Interviewer: The target is a UbiC transcription regulator-associated domain-containing protein from Sphingomonas, possibly just one domain of it. Its sequence is: MYALYFRDLSSRESVTIHKSERLAMDELAARVRLGWLDTLGPRSLDPDVMISRYFETEPAYYSIVKISIRKRNQDI

The starting antibody Fv is: VH: QVQLQQSGAELARPGASVKLSCKASGYTFTEFKMNWVKQRTGQGLEWIGEILPYTGRTYYNEKFKGKATLTADKSSSTAYMQLSSLTSEDSAVYFCTRAVNGSGYFMYYIDYWGQGTLVTVSA VL: QAVVTQESALTTSPGETVTLTCRSSTGIDPDEYDANWVQEKPDHLFTGLIGGTSNRIPGVPARFSGSLIGDKAALTITGAQTEDEAIYFCALKTTRSWVFGGGTKLTVL

Backbone model:
Amino acid sequence: MYALYFRDLSSRESVTIHKSERLAMDELAARVRLGWLDTLGPRSLDPDVMISRYFETEPAYYSIVKISIRKRNQDI
Amino acid sequence: QVQLQQSGAELARPGASVKLSCKASGYTFTEFKMNWVKQRTGQGLEWIGEILPYTGRTYYNEKFKGKATLTADKSSSTAYMQLSSLTSEDSAVYFCTRAVNGSGYFMYYIDYWGQGTLVTVSA
Amino acid sequence: QAVVTQESALTTSPGETVTLTCRSSTGIDPDEYDANWVQEKPDHLFTGLIGGTSNRIPGVPARFSGSLIGDKAALTITGAQTEDEAIYFCALKTTRSWVFGGGTKLTVL
């Protein structure tokens, strides 16, 4: 499981959960595309280039982390 | 016209290092990922790693960590691969190839290939 | 750590339909992988054919198509031609990695 933390250019935040890193990255790319501003210049075709450029501008920020599910009965 | 022009054949001794180059033309070098692939004679292909020239960020096949180092020079539109601590296992043809994203999702295809650089490691 | 397996060789004839297959040791999950197909002709002439499992790269002849058949990626050549005699590599793309298969030698007689 992977958690995507995303803060857009308007400081709006969200966390989404994905079963794979690829799916988390695809969601991130989709959000950056949807929120792309003309002031950033022409949008890049490569999603890694596009994402890099978007997050050069504050307050935009993201994090993708692998998460584990702890079994409740085992933590006592 | 997209072209990937690779450097000439290398002859090296065990323990040495070589640095291969891949000069890109006909497209915006920083906008596309560059990959490196190994082919031993009569063998299949092995992926070595990728570099994104815009950021310099790299990802490697675990088998090649410590063996291969990928760099890119944005001003010359040239990708480089250094192979260190050469052994006979490193004798192969090495290719650079461009990865393209056409969908906007993390789906890639490799479209253009360099002509290959032969590396021969002999005592 | 996936291992990618292809037929080592196949023989077909001009005008026939032939299907090459590609299997990972873990199965092909479209959430984790997509498949690419690459053609190698003599003197290391490599050409990309298919990416994203089914998307034909621009300029590739329409007789080449990609699909999933069960847990395998497939390259289908509909109406094989003599110039299609080549080695065909499957490559599985993960988020950050490529894994190549051993290649299929296609003979067209």
């Amino acid at each position: 499981m992977y958690a995507l933390y995303f803060r857009d250019l308007s400081s709006r935040e969200s966390v989404t959960i994905h079963k794979s890193e690829r799916l988390a990255m695809d969601e991130l790319a989709a959000r950056v595309r949807l929120g792309w501003l003309d002031t950033l210049g022409p949008r890049s075709l490569d999603p890694d280039v596009m994402i890099s450029r978007y997050f050069e501008t504050e307050p935009a920020y993201y994090s993708i982390v692998k998460i584990s599910i702890r079994k409740r009965n085992q933590d006592i | 016209q997209v072209q990937l022009q690779q450097s000439g054949a290398e002859l090296a001794r065990p323990g040495a290092s070589v640095k291969l180059s891949c000069k890109a033309s006909g497209y915006t070098f920083t906008e596309f990922k560059m990959n490196w692939v190994k082919q031993r004679t009569g063998q299949g292909l092995e992926w070595i790693g990728e570099i994104l020239p815009y950021t310099g960020r790299t990802y490697y096949n675990e088998k090649f960590k410590g063996k291969a180092t990928l760099t890119a020079d944005k001003s010359s539109s040239t990708a480089y691969m250094q192979l260190s601590s050469l052994t006979s296992e490193d004798s192969a043809v090495y290719f650079c190839t461009r990865a393209v994203n056409g969908s906007g999702y993390f789906m890639y295809y490799i479209d253009y290939w360099g002509q290959g650089t032969l590396v021969t490691v002999s005592a | 750590q996936a291992v990618v397996t292809q037929e080592s060789a196949l023989t077909t004839s001009p005008g026939e339909t032939v299907t090459l297959t590609c299997r990972s040791s873990t199965g092909i999950d479209p959430d984790e992988y997509d498949a690419n197909w690459v053609q190698e002709k003599p003197d290391h002439l490599f050409t990309g054919l298919i990416g994203g499992t089914s998307n034909r790269i621009p300029g590739v002849p329409a007789r080449f198509s990609g699909s999933l058949i069960g847990d395998k990626a497939a390259l289908t050549i509909t109406g094989a031609q003599t110039e299609d005699e080549a080695i065909y590599f499957c490559a599985l793309k993960t988020t950050r990695s490529w894994v190549f298969g051993g290649g299929t030698k296609l003979t067209v007689l």

Where is the site?

Designer: It covers helical and loop residues from Lys19 to Arg33 and from Arg43 to Glu56. Target residues carry no prefix, while H: and L: mark the antibody's heavy and light chains, each numbered sequentially. Every structure and outcome here is computed, and none is confirmed by experiment.

Interviewer: L:Pro30 hydrogen-bonds to Arg22 through its backbone. Does L:P30Q sacrifice binding strength?

Designer: No, predicted strength is preserved. Glutamine only grazes Arg22, so that bond seems dispensable. The parent sequence, meaning the best so far, stays.

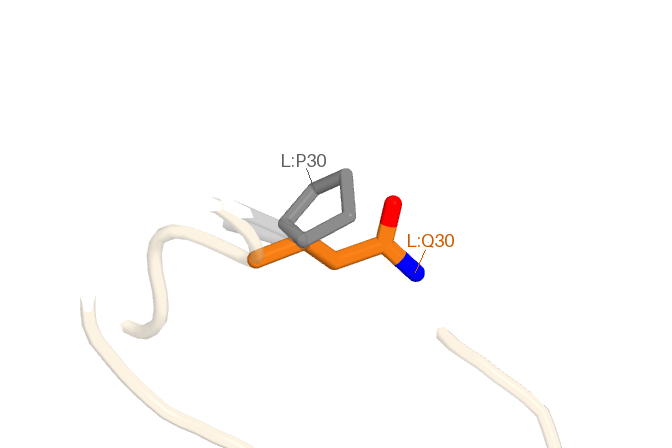
L:P30Q, with no target residue near enough to draw; close-ups show old side chains gray, new ones orange and target residues blue. In every panel, a dashed line is a polar contact in that particular model; the text counts only contacts that most of the models share.

Interviewer: H:Tyr105 rests against Asp26. Is H:Y105I harmful or helpful?

Designer: Neither, the prediction suggests, so it is not kept. Isoleucine also rests on Asp26, and H:Phe106 gains a backbone bond to Arg22. A ring appears unnecessary.

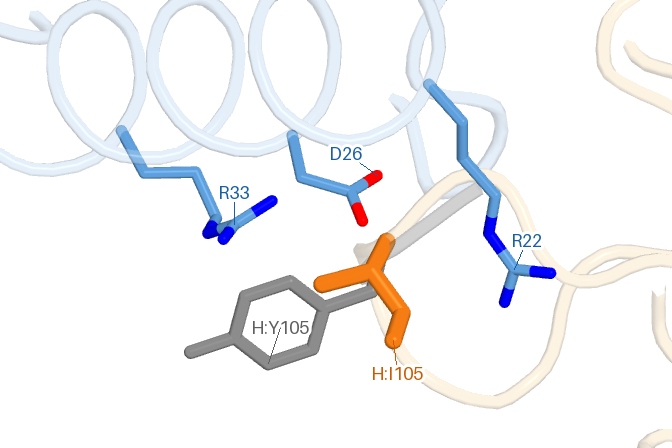
H:Y105I with Arg22, Asp26 and Arg33.

Interviewer: H:Lys33 forms a salt bridge with Asp48, H:Tyr54 lies against Val49 and Arg53, H:Tyr105 meets Asp26, and L:Thr95 contacts Glu21 and Arg22's backbone. Summarise the consequence of H:K33R/H:Y54N/H:Y105R/L:T95W.

Designer: Greatly reduced predicted binding. The variant has no reliable placement on the target, so no single replacement can be blamed.

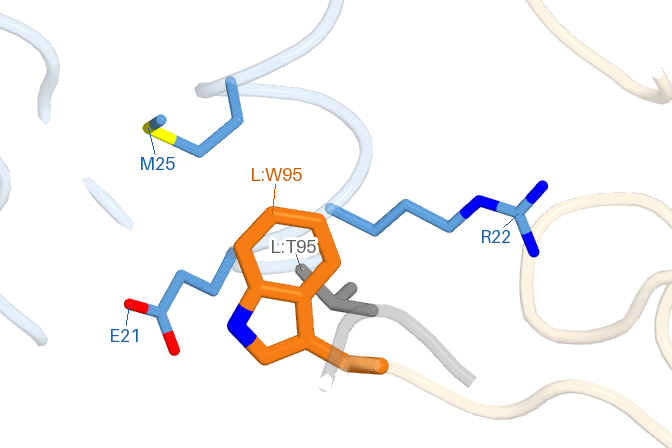
L:T95W with Glu21, Arg22 and Met25.

Interviewer: Is complex formation favoured or disfavoured by H:Y105F, at that same Asp26 contact?

Designer: Neither; modelled formation is unaffected. Phenylalanine keeps the contact, suggesting the hydroxyl adds little. The parent sequence stands.

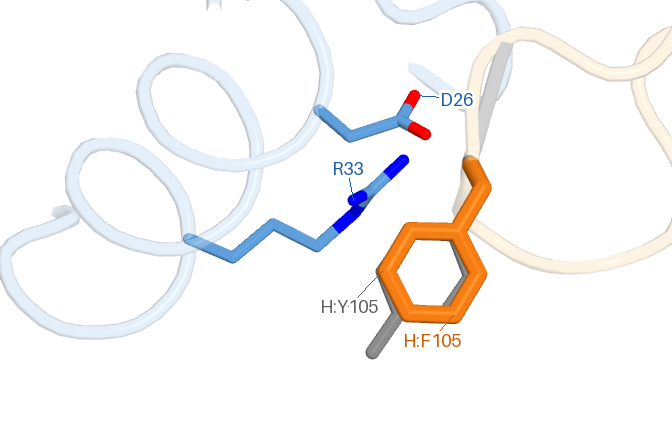
H:Y105F with Asp26 and Arg33.

Interviewer: H:Gly104 makes a backbone hydrogen bond to Arg33. Sort H:G104D: stronger binder, weaker binder or no change?

Designer: Stronger, as predicted, and it becomes the parent sequence. Aspartate retains the bond and adds packing against Arg33, whose positive charge plausibly suits it.

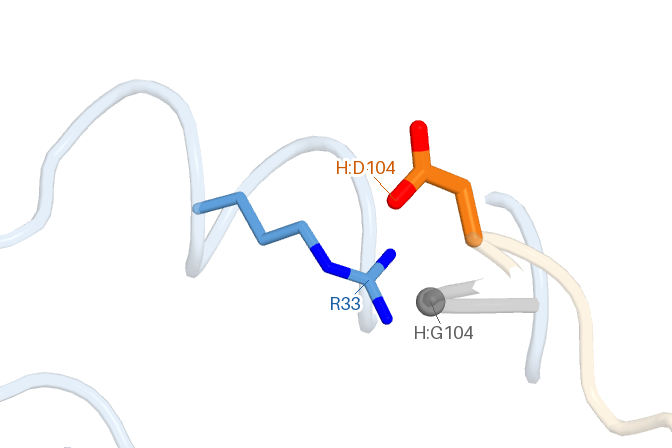
H:G104D with Arg33.

Interviewer: H:Gly102 and H:Ser103 have no lasting target contacts. Does H:G102S/H:S103D sacrifice strength?

Designer: Yes, a great deal of predicted strength. H:Asp103 bonds to Arg33 and pairs with Arg43, while H:Ser102 brushes Leu45. However, H:Phe106 loses Met25 and H:Tyr108 loses its bond to Asp46. The new salt bridge may come at the expense of the loop's fit.

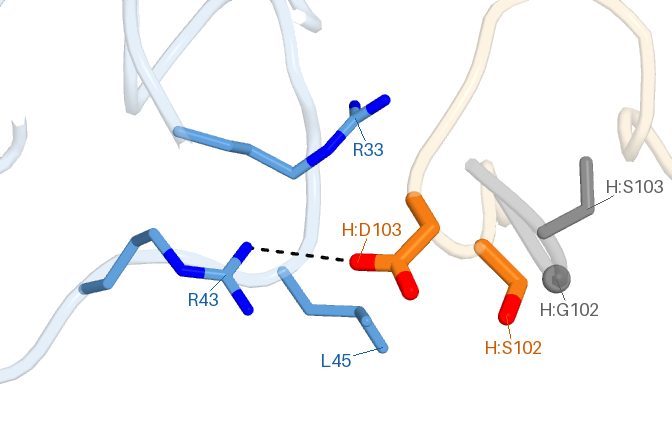
H:G102S/H:S103D with Arg33, Arg43 and Leu45.

Interviewer: H:Phe106 contacts Arg22, Met25, Asp26, Pro47 and Asp48. H:Tyr108 bonds to Asp46 and leans on Pro47. Is H:F106L/H:Y108K harmful or helpful?

Designer: Very harmful, by prediction. Leucine keeps only Arg22, and lysine finds no steady partner. The rings probably supply broad packing surfaces, though their separate contributions are unresolved.

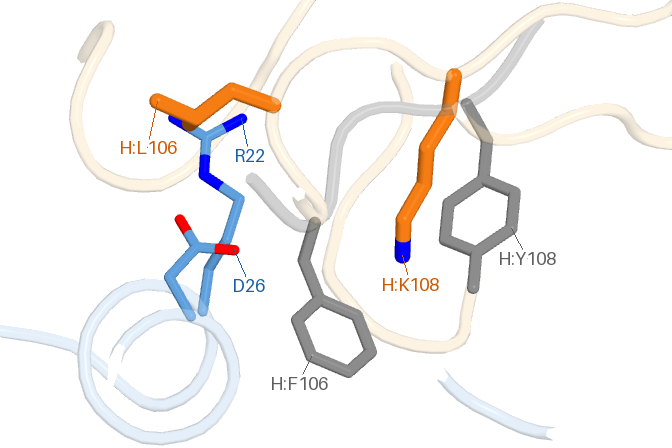
H:F106L/H:Y108K with Arg22 and Asp26, the old binder overlaid on the new pose.

Interviewer: H:Glu31 skims Ser44 to Asp46 and Val49, and L:Glu32 skims Ser20 and Arg22. H:Tyr54 covers Val49 and Arg53, and H:Asp104 holds Arg33. What does H:E31N/H:Y54Q/H:D104E/L:E32D do?

Designer: It sharply reduces expected binding. H:Glu104 keeps Arg33, and H:Asn31 and L:Asp32 remain marginal, but H:Gln54 hardly reaches Val49. Lost ring packing may contribute, as may H:Glu50 now lying near the like-charged Asp48.

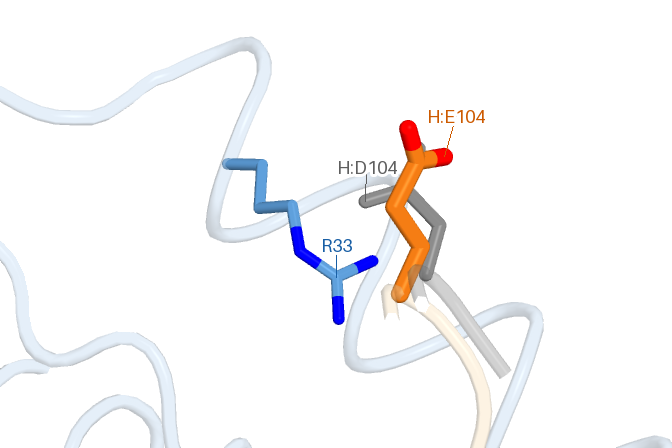
H:D104E with Arg33.

Interviewer: H:Ser103 has no steady partner. Does H:S103D alone favour or disfavour the complex?

Designer: The complex is predicted to be disfavoured. Aspartate makes a backbone bond to Arg33 but no salt bridge. Again H:Phe106 loses Met25 and H:Tyr108 its Asp46 bond, suggesting this loop accommodates the aspartate poorly.

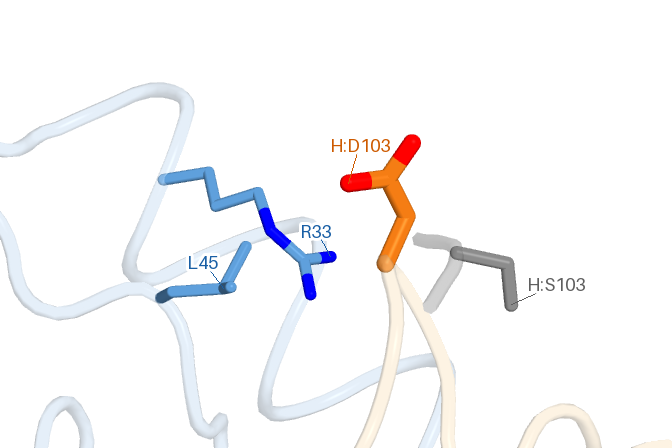
H:S103D with Arg33 and Leu45.

Interviewer: H:Asn101 sits against Pro47, H:Asp104 holds Arg33, H:Tyr108 holds Asp46 and Pro47, and L:Pro30 bonds to Arg22. Is H:N101V/H:D104E/H:Y108D/L:P30T stronger, weaker or unchanged?

Designer: Far weaker in the prediction, with no dependable pose. Swapping a ring for an acid near Asp46 could be costly, but contacts cannot confirm that.

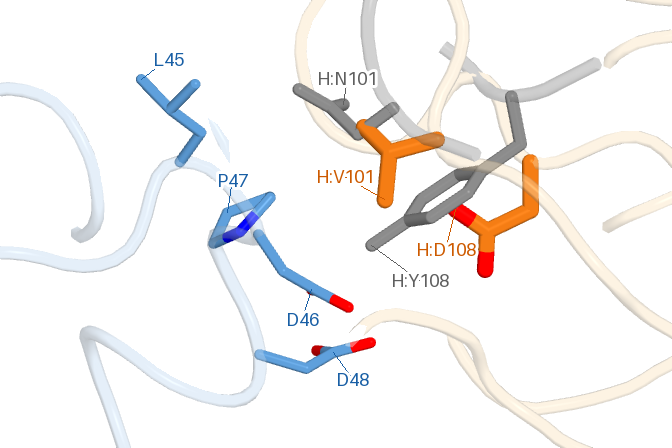
H:N101V/H:Y108D with Leu45, Asp46, Pro47 and Asp48.

Interviewer: Consider H:N101G/H:G102S/H:S103D/L:I57V. Of the old residues, only H:Asn101 has a steady contact, with Pro47. Is strength sacrificed?

Designer: No, predicted strength improves, and all four enter the parent sequence. H:Asp103 forms salt bridges with Arg33 and Arg43 and nestles against Leu45, while H:Gly101 and H:Ser102 touch lightly. The same replacements at 102 and 103 fare badly without the other two. Since L:Val57 makes no steady contact, I infer that H:Gly101 lets the loop settle, though no variant isolates it.

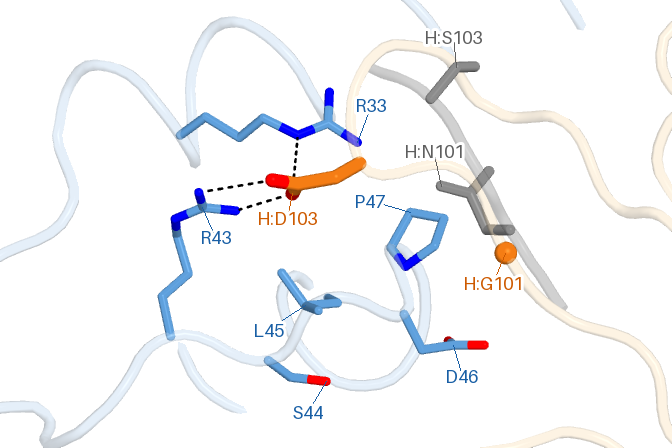
H:N101G/H:S103D with Arg33 and Arg43 to Pro47, the old binder overlaid on the new pose.

Interviewer: H:Asp104 has its backbone bond to Arg33, while L:Asp31 bonds to Ser20 and contacts Leu23. Is H:D104G/L:D31E harmful or helpful?

Designer: Helpful, according to the prediction, and both carry forward. H:Gly104 keeps Arg33 and adds a backbone-to-backbone bond with Leu45. The longer L:Glu31 pairs with Lys19. H:Phe32 also gains Leu45, and H:Asp103 shifts its backbone bond to Arg43. With an acid at 103, flexibility may matter more at 104 than a second charge, but the two replacements share the credit.

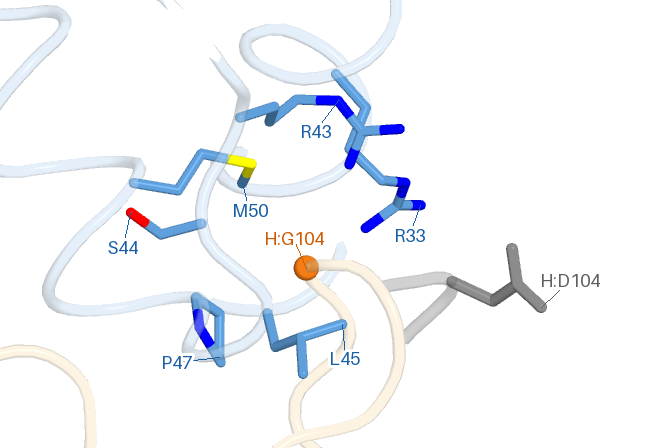
H:D104G with Arg33, Arg43, Leu45 and Pro47, the old binder overlaid on the new pose.

Interviewer: H:Asp103 pairs with Arg43, and L:Thr95 lies against Glu21 and Met25. Summarise the effect of H:D103R/L:T95V.

Designer: Much reduced modelled binding. Valine keeps those contacts and adds Arg22, whereas H:Arg103 brings positive charge beside Arg43. Repulsion is the likelier cause.

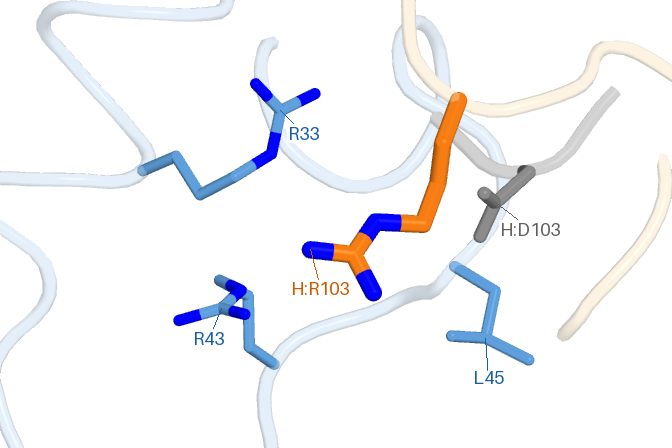
H:D103R with Arg33, Arg43 and Leu45, the old binder overlaid on the new pose.

Interviewer: H:Glu31 now bonds to Ser44 and pairs with Arg53, and H:Gly104 bonds to Arg33 and Leu45. Is the complex favoured by H:E31T/H:G104S?

Designer: It is strongly disfavoured in the prediction. Threonine merely rests on Val49, and serine bonds to Asp26 instead. H:Phe32 also loses Leu45. Either the missing salt bridge or an altered loop could be responsible.

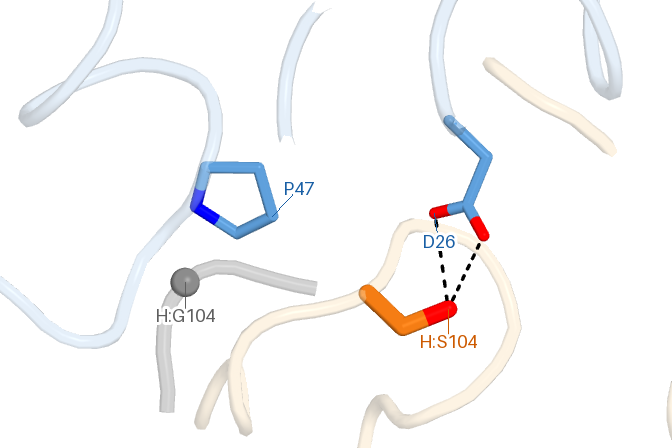
H:G104S with Asp26 and Pro47, the old binder overlaid on the new pose.

Interviewer: H:Tyr54 covers Val49, Ser52 and Arg53 and hydrogen-bonds to Glu56. Is H:Y54F stronger, weaker or unchanged?

Designer: No predicted change, so tyrosine stays. Phenylalanine keeps the packing without the Glu56 bond, suggesting the ring matters more than the hydroxyl.

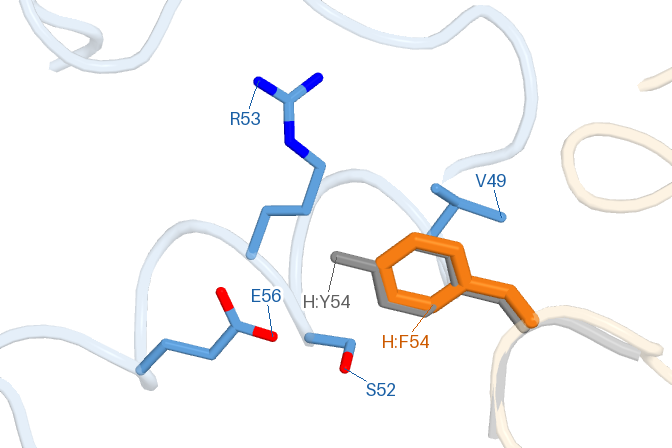
H:Y54F with Val49, Ser52, Arg53 and Glu56.

Interviewer: H:Gly101 and H:Ser102 skim the target around Leu45, H:Asp103 pairs with Arg43, and L:Glu31 with Lys19. Does H:G101N/H:S102G/H:D103S/L:E31D sacrifice strength?

Designer: Yes, heavily, as computed. This restores the starting sequence apart from L:Val57. H:Asn101 regains Pro47 and L:Asp31 regains Ser20 and Leu23, but both salt bridges vanish, as does H:Phe32's contact with Leu45. The reverted positions seem to matter as a group.

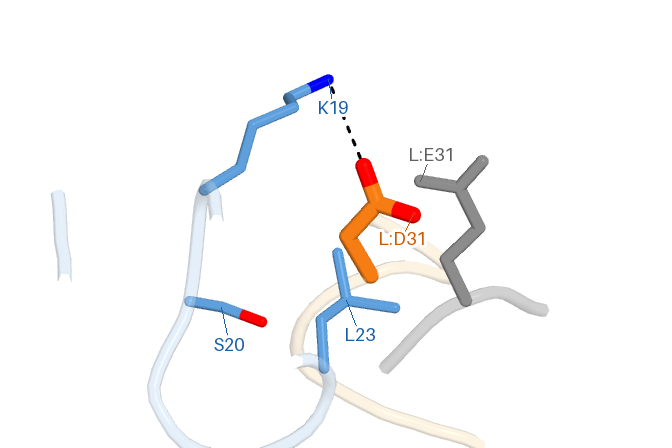
L:E31D with Lys19, Ser20 and Leu23.

Interviewer: H:Tyr105 now leans on Arg33. Is H:Y105E harmful or helpful?

Designer: Harmful, the prediction indicates. Glutamate only brushes Arg33, Leu45 and Pro47, forming no salt bridge. Given the earlier tolerance of isoleucine and phenylalanine, this position probably needs nonpolar bulk.

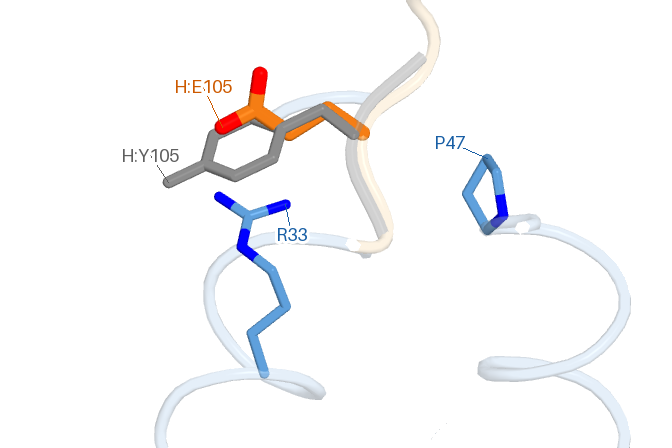
H:Y105E with Arg33 and Pro47.

Interviewer: Which design comes out best overall?

Designer: The one carrying H:N101G/H:G102S/H:S103D/L:D31E/L:I57V, with H:Gly104 restored. It has a confidently modelled interface and is predicted to bind far better than the start. Its sequence is: VH: QVQLQQSGAELARPGASVKLSCKASGYTFTEFKMNWVKQRTGQGLEWIGEILPYTGRTYYNEKFKGKATLTADKSSSTAYMQLSSLTSEDSAVYFCTRAVGSDGYFMYYIDYWGQGTLVTVSA VL: QAVVTQESALTTSPGETVTLTCRSSTGIDPEEYDANWVQEKPDHLFTGLIGGTSNRVPGVPARFSGSLIGDKAALTITGAQTEDEAIYFCALKTTRSWVFGGGTKLTVL

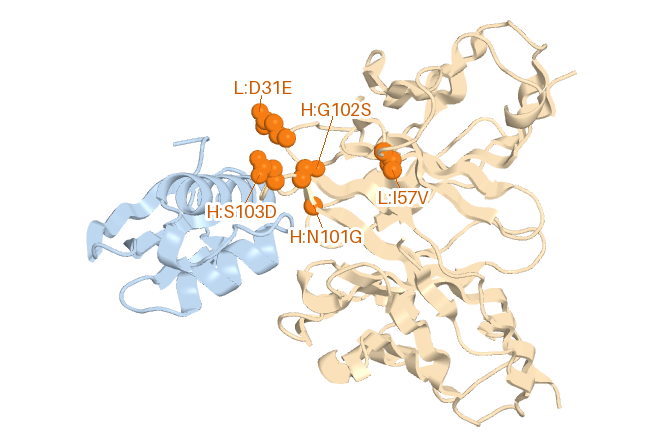
The final complex, with the target pale blue, the binder pale orange and side chains that differ from the start as orange spheres.

Interviewer: What does this target want from a binder?

Designer: The predictions favour an aromatic centre surrounded by matched charges. H:Phe106 spans Met25, Ala29, Pro47 and Ile51, H:Tyr108 covers Asp46 and Pro47, and either tyrosine or phenylalanine at H:54 covers Val49 to Arg53. H:105 appears to want a bulky, uncharged side chain.

Acids at H:103, H:31 and L:31 meet Arg43, Arg53 and Lys19, while H:Lys33 and L:Arg96 pair with Asp48. The acid at H:103 pays off only in a suitable loop, best modelled with glycines at H:101 and H:104 and serine at H:102.

Avoid positive charge beside Arg43, glutamate at H:105, and stripping away the central rings. An added salt bridge is not enough if the neighbouring packing suffers.